# Designing a nanobody against Mycoplasma YbeY

The target was the Mycoplasma endoribonuclease YbeY: MHLSILNPLSYPLPPTLYDRLEVIYAHLKERFLIPDCEVELAIVHEEEIRRLNATYRNQDKVTDVLSFPVKTESHESFLGAIYFCYSEVINRNEDFLSGFCYLFIHSFLHLLGYEHSEEMFSLQDEIFSKFF

The starting nanobody, numbered sequentially along its chain, was: QVQLQESGGGLVQAGGSLRLSCAASRSSLKIIVMNWYRQPPGMQRELVATIISFLLITYADSVKGRFTISRDRARNTVYLQMNSLKPEDTGVYYCNAIAQKYRTDENYNYWGQGTQVTVSS

The two are predicted to dock like this:
């Protein structure tokens, strides 16, 4: 299953982003033994991510990425959703492509149930270093 | 290339409920937004509800708390559950999809044929 980016506001994306995300996604599926997983990845405006952050995290502020794991007893492979704030990814990273991919790995681990820890950050950095 | 088929419209008394369905054909295009619009008699088409993703859902103020949009990913179908219906909810309801080619930002707009909803007092 290809990873698709939901980009309803048509933000400009680096031409190679899709190829880089697909390679990373394939690695994650193999490493964690989840070949049939689905993830919703969407790029949103500051207002939308602020609303999500306020509603679900009690933090009325803009952030660069939010991830929302789905815990279901269904046979569906849907892991959850990852929402990127376009302007914040640009503002917080010197390179959009590497920054976006770093945040994608981070968020994917959250969808798998990892919490912030030295284990998670080490795993995140290890995976990132294979592609950058 | 995307075909949309609405169903579930009909005549209902005020206070009643209806569930509209919009089945989308499988396509090489990726549907990125699904909308419900309605056209009241003698008026312009207006946006009712939008779903982009699991938590990216919006509603027109006039329907908040009464209408719920949802998606069945397995059936490639979007629903509009309409509760506490009022006569002013009367109109033709249209499903709309915005789709993109894989690896592009080109958006394509697709519309269903519409389904009539009539709410009697």

All structures and binding effects here were model predictions, and experiments might show something different.

## F54I

We began in the binder's CDR2, where F54 rested against the target's V70 and F78 and made a backbone hydrogen bond to its E40. After F54I, the predicted complex held together much as before.

Isoleucine kept the hydrogen bond but gave up the packing, which suggested that the aromatic ring was dispensable. The parent sequence, our best design so far, stayed unchanged.

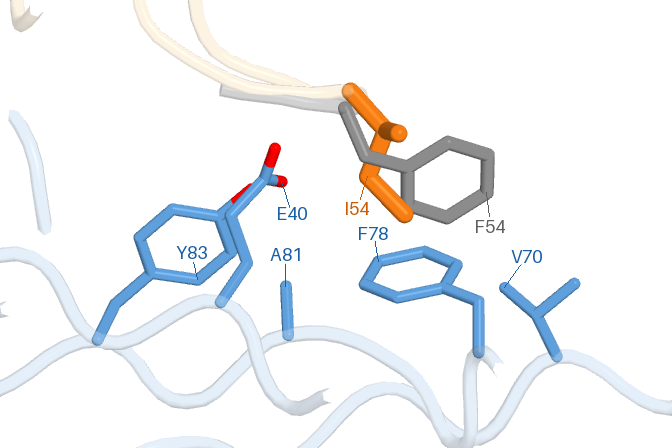
F54I near target residues E40, V70 and F78, with the old side chain gray, the new one orange and the target's residues blue. Only one of the repeated predictions is pictured each time, with dashes for its possible hydrogen bonds; only those that persist from model to model count as bonds in the text.

## N107S

The next candidate shortened N107 in CDR3, which only grazed the target's P8 and S10. According to the prediction, N107S made the binder no better or worse at holding the target.

Serine found no lasting contact, but there had apparently been little to lose. We kept N107.

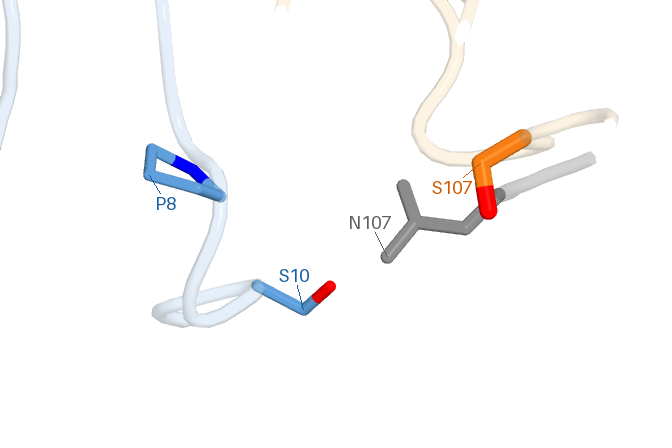
N107S beside target residues P8 and S10.

## I32V, F54I and D105N

Here F54I returned with a substitution in each of the other loops. In CDR1, I32 lay against the target's L6 and P8, and in CDR3, D105 hydrogen-bonded to its N7. Together, the substitutions seemed to enhance predicted affinity, and this candidate became the parent sequence.

V32 touched the target only lightly, while I54 kept the E40 bond and packed on F78. N105 held on to N7, settled against S10 and hydrogen-bonded to the backbone of Y11. The binder's Q100 also gained a bond to S10, although its S53 lost one to E40. Better hydrogen bonding along this target loop was a plausible explanation, but this candidate could not separate the three substitutions.

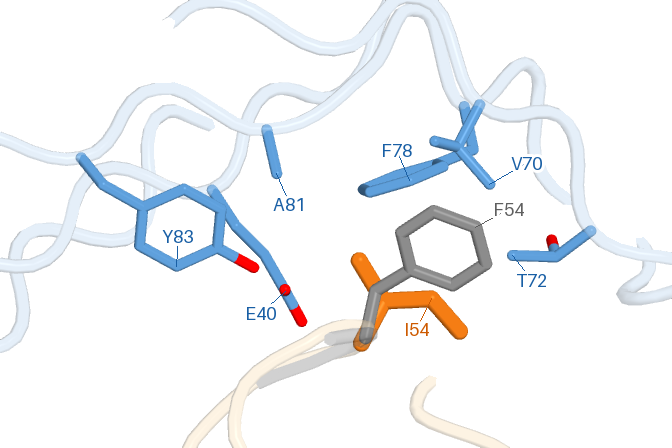
F54I among target residues including E40, V70 and F78.

## Y108F

Y108F removed a hydroxyl from a CDR3 residue that had no persistent contact with the target. With it in place, predicted binding was about the same as for the parent sequence.

Phenylalanine did not engage the target either, so the hydroxyl probably mattered little. Y108 stayed.

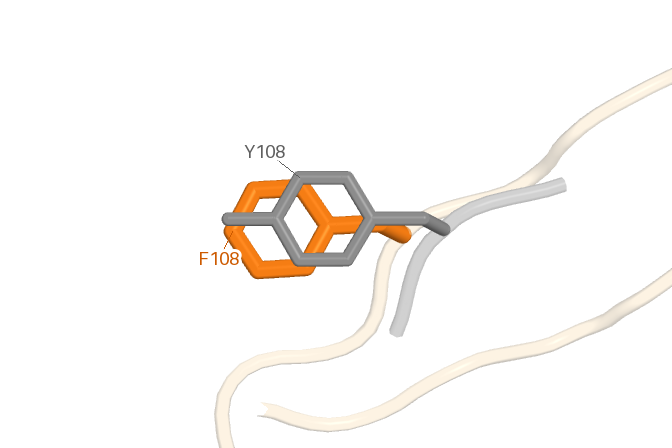
Y108F, with no target residue near enough to be drawn.

## I54F and L56K

Back in CDR2, this candidate restored phenylalanine in place of I54, which contacted the target's E40 and F78. It also put lysine in place of L56, which nestled against the target's E48, L52 and Y83. Owing to the pair, the predicted complex weakened sharply, and we kept the parent sequence.

No reliable binding arrangement emerged, so there were no new contacts to read. Since phenylalanine had been tolerated at 54 earlier, suspicion fell on lysine. A nearby glutamate might look inviting, but leucine had been providing nonpolar packing, and burying a charge is costly.

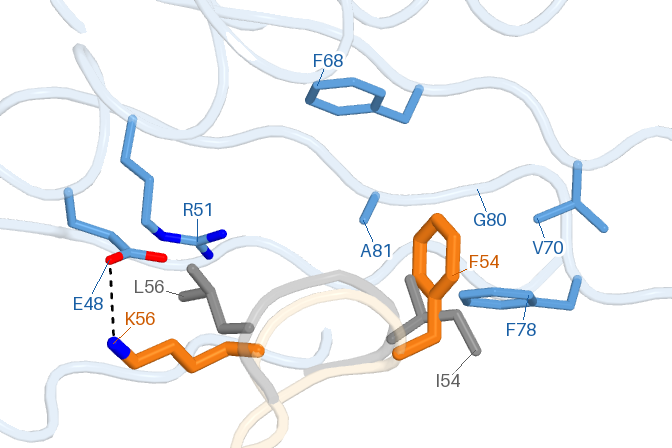
I54F and L56K with target residues including E48, R51, V70 and F78.

## S28T

S28, in CDR1, had no regular partner on the target. According to the prediction, S28T left the binder's hold essentially unchanged.

Threonine found no partner either, its extra methyl group apparently lying outside the interface. We did not carry it forward.

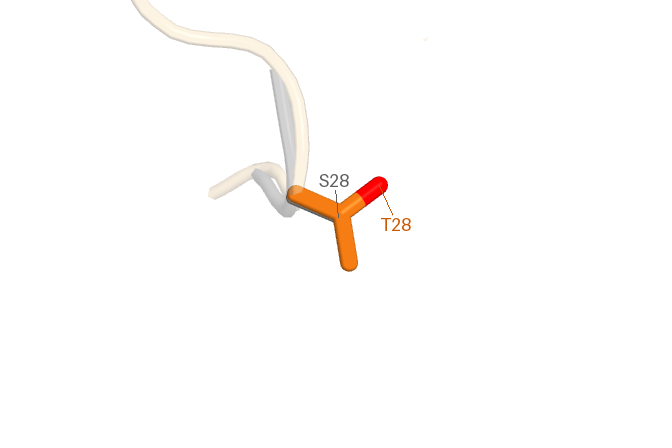
S28T, with no target residue within drawing range.

## V33I, S53D and I54V

V33 in CDR1 just brushed the target's P8. In CDR2, S53 both packed against and hydrogen-bonded to the target's Y83, while I54 contacted E40 and F78. The combination of V33I, S53D and I54V seemed to diminish predicted affinity, so the parent sequence stood.

I33 packed on P8 and D53 kept the Y83 bond, but the new carboxylate sat close to the target's negatively charged E40. V54 lost both of isoleucine's contacts, and the binder's L56 came away from Y83. Charge repulsion and a loosened CDR2 may have outweighed the gains, which included a salt bridge from the binder's K30 to E40.

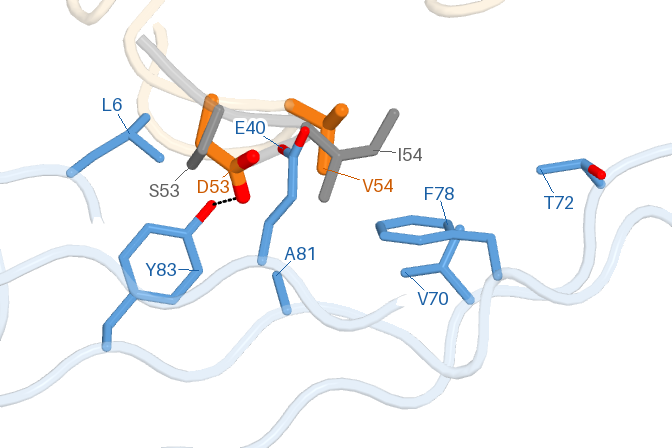
S53D and I54V near target residues E40, F78, A81 and Y83.

## S53L and Y102F

This candidate removed two hydroxyls: that of S53, beside the target's Y83, and that of Y102 in CDR3, whose ring lay on the target's Y18. With S53L and Y102F in place, predicted binding was weaker than for the parent sequence, and neither was kept.

L53 packed broadly against the target's E40, L41, A42, A81 and Y83, but serine's hydrogen bond was gone. The binder's I52 and I54 made backbone bonds to Y83, I54 lost its bond to E40, and F102 shifted to the target's E22. The bulky leucine may have displaced CDR2, though Y102F could have shared the blame.

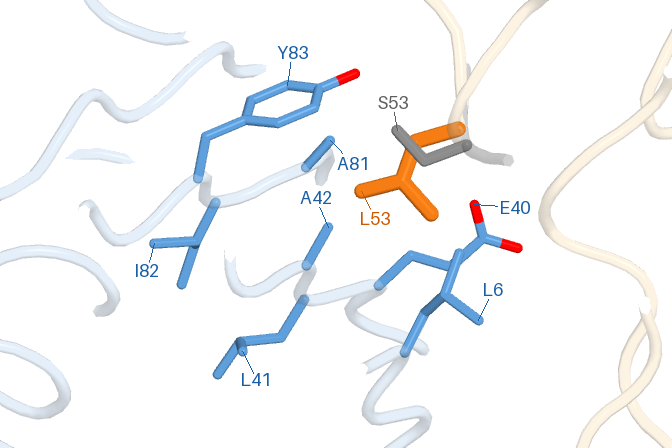
S53L surrounded by target residues E40, L41, A42, A81 and Y83.

## I52V and R103G

Next came two smaller residues. I52 in CDR2 packed on the target's P8, and R103 in CDR3 formed a salt bridge with its D19. Owing to I52V and R103G together, the predicted complex strengthened, and we had a new parent sequence.

V52 contacted both L6 and P8, and the binder's L55 gained a backbone hydrogen bond to the target's R51. G103 gave up the salt bridge and merely skimmed Y18. Valine may have let CDR2 seat better, or glycine may have eased the CDR3 turn. Either way, the salt bridge was not essential.

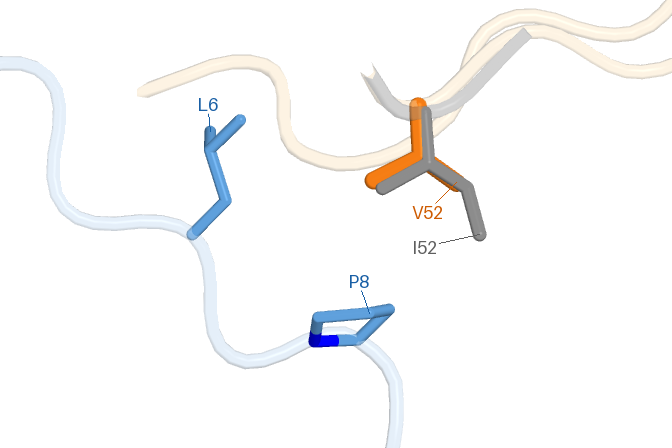
I52V next to target residues L6 and P8.

## I54K and L56D

This candidate put charges into CDR2, replacing I54, at the target's E40 and F78, and L56, at its E48, L52 and Y83. According to the prediction, I54K and L56D made the binder far worse at holding the target, and both were dropped.

Again, no dependable arrangement was found. Both side chains had lost their hydrophobic character, and aspartate might also have repelled E48. Either charge at 56 had now accompanied a large loss, though never as a lone substitution.

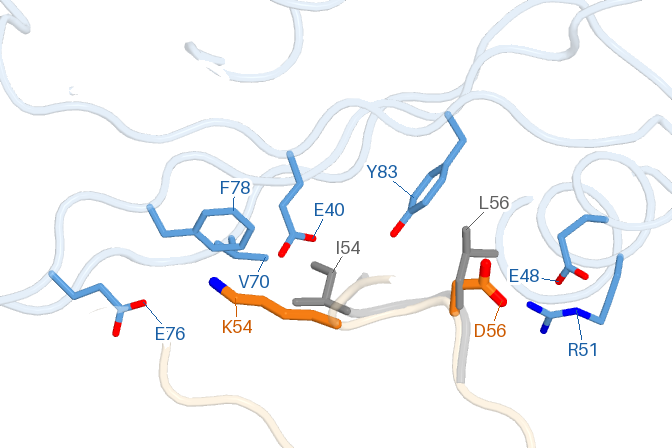
I54K and L56D laid onto the earlier design's pose, near target residues E40, E48, F78 and Y83.

## L55E

Between those positions, L55 lay against the target's aromatic Y56, F68 and Y83, with backbone hydrogen bonds to R51 and Y83. L55E seemed to diminish predicted affinity severely, and leucine stayed.

Glutamate still touched the same rings and even hydrogen-bonded to Y56. However, the R51 bond disappeared, the binder's V52 left P8, and its I54 lost the E40 bond. A new hydrogen bond probably could not repay the cost of moving a carboxylate out of water and into an aromatic pocket.

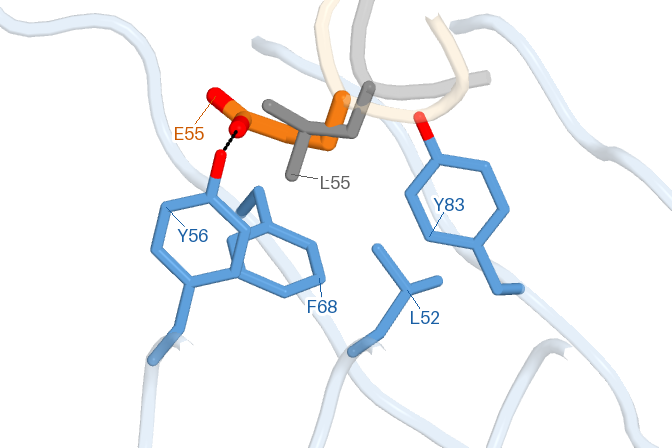
L55E amid target residues L52, Y56, F68 and Y83.

## K30L

In CDR1, K30 hydrogen-bonded to S4 on a strand of the target. With K30L in place, predicted binding was stronger than for the parent sequence, which this candidate then replaced.

Leucine traded that bond for packing on the target's L6. Elsewhere, the binder's Y102 gained contact with H2, while its Q100 lost the bond to S10. Extending the hydrophobic cover over L6 was likely worth more than a polar contact that had to compete with water.

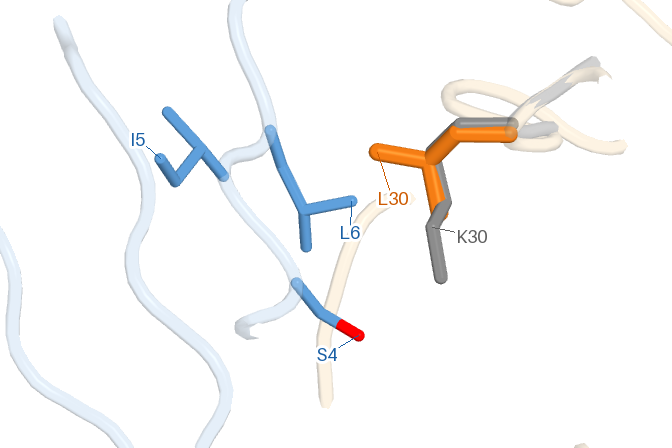
K30L alongside target residues S4, I5 and L6.

## N105D

This candidate restored the original aspartate in CDR3. N105 had been packing on the target's S10 and hydrogen-bonding to N7 and the backbone of S10 and Y11. Owing to N105D, the predicted complex weakened, so we retained asparagine.

Aspartate kept the N7 bond and the packing but lost the backbone bonds. An amide can donate hydrogen bonds to backbone carbonyls, whereas a carboxylate cannot, which probably explained the difference. This reversal supported a real contribution from D105N in the earlier triple substitution.

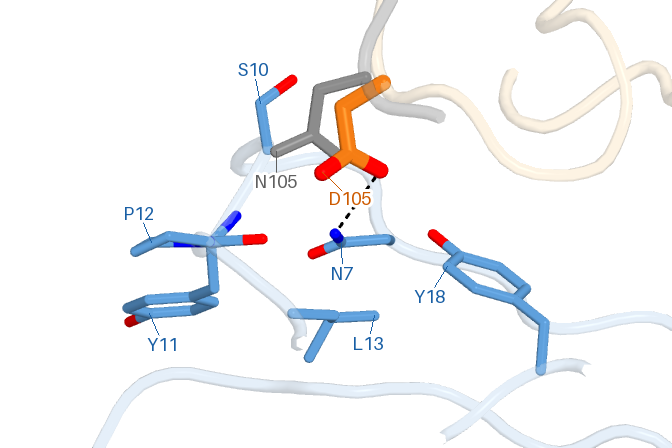
N105D near target residues N7, S10 and Y11.

## I54Y and Y102D

By now, the binder's I54 packed on the target's F78 and A81 while keeping its E40 bond. Its Y102 lay against H2, Y18 and E22, and hydrogen-bonded to E22. According to the prediction, I54Y and Y102D made the binder worse at holding the target, and the parent sequence remained.

Y54 contacted E40, V70 and F78, much as the original phenylalanine had. D102, however, only grazed S4 and Y18. Losing the ring and placing an acid near E22 looked the likelier cause, although neither substitution was tested alone.

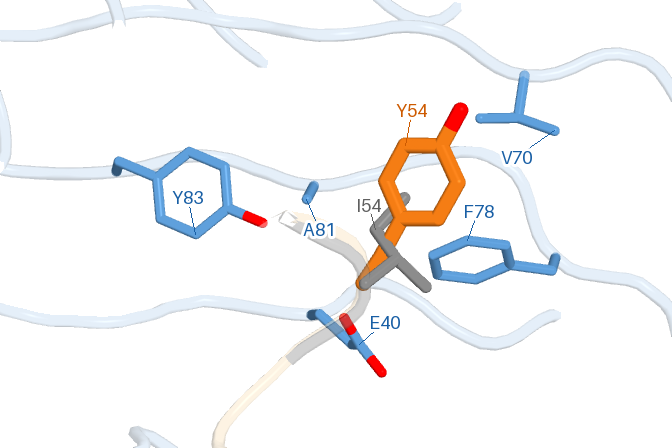
I54Y beside target residues E40, V70, F78 and A81.

## G103S

G103 in CDR3 made only glancing contact with the target's Y18. G103S seemed to diminish predicted affinity, so glycine was kept.

Serine packed on Y18, but the binder's Y102 lost contact with H2 and its L56 with V44. The contacts did not clearly explain the outcome. Perhaps glycine allowed a backbone shape less accessible to serine or the original arginine.

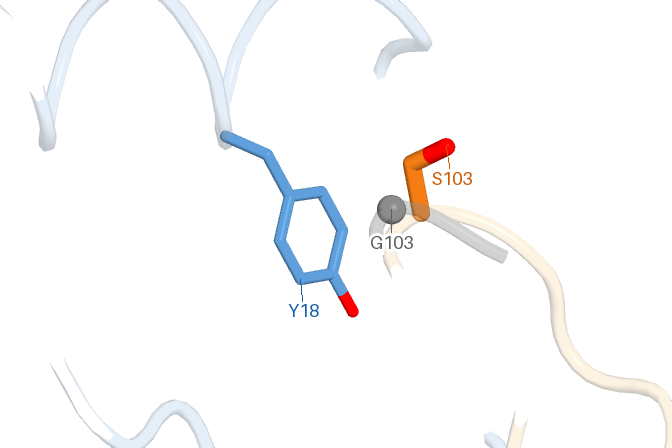
G103S next to target residue Y18.

## The resulting design

The best design overall carried K30L, I32V, I52V, F54I, R103G and D105N. It was predicted to bind far better than the starting nanobody, with a confidently modelled interface.

Its sequence was: QVQLQESGGGLVQAGGSLRLSCAASRSSLLIVVMNWYRQPPGMQRELVATIVSILLITYADSVKGRFTISRDRARNTVYLQMNSLKPEDTGVYYCNAIAQKYGTNENYNYWGQGTQVTVSS

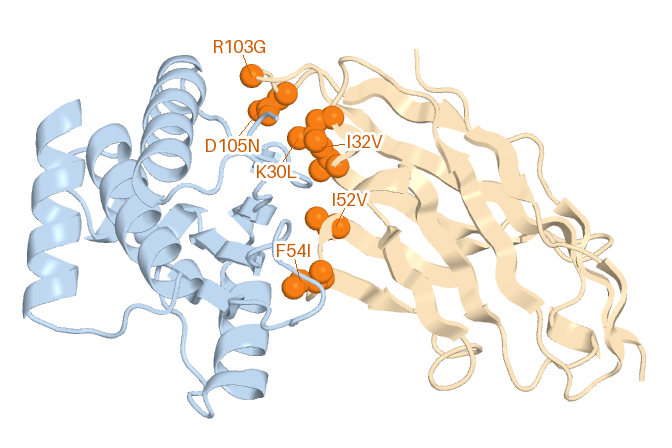
The whole final complex, with the target pale blue, the binder pale orange and side chains that differ from the start as orange spheres.

## What YbeY wanted from a binder

The predictions favored a hydrophobic CDR2. The clearest case was the binder's L55, against the target's L52, Y56, F68 and Y83, supported by its L56 against V44, E48 and Y83. Position 54 accepted isoleucine or phenylalanine, each with a backbone bond to the target's E40, which also formed a salt bridge with framework residue R73. At 53, the preference appeared to be a small, neutral serine bonded to Y83.

The target's L6 and P8 were best covered by the binder's aliphatic L30, V32 and V52. In CDR3, the predictions favored asparagine at 105 for the target's N7, S10 and Y11, glycine at 103, and probably tyrosine at 102 for H2, Y18 and E22. Conservative substitutions at binder positions 28, 107 and 108 made little difference.

Above all, the predictions argued against charge at binder positions 55 and 105. Less certainly, because the substitutions came in combinations, they disfavored charge at 54 and 56, acids at 53 and 102, and bulk at 53.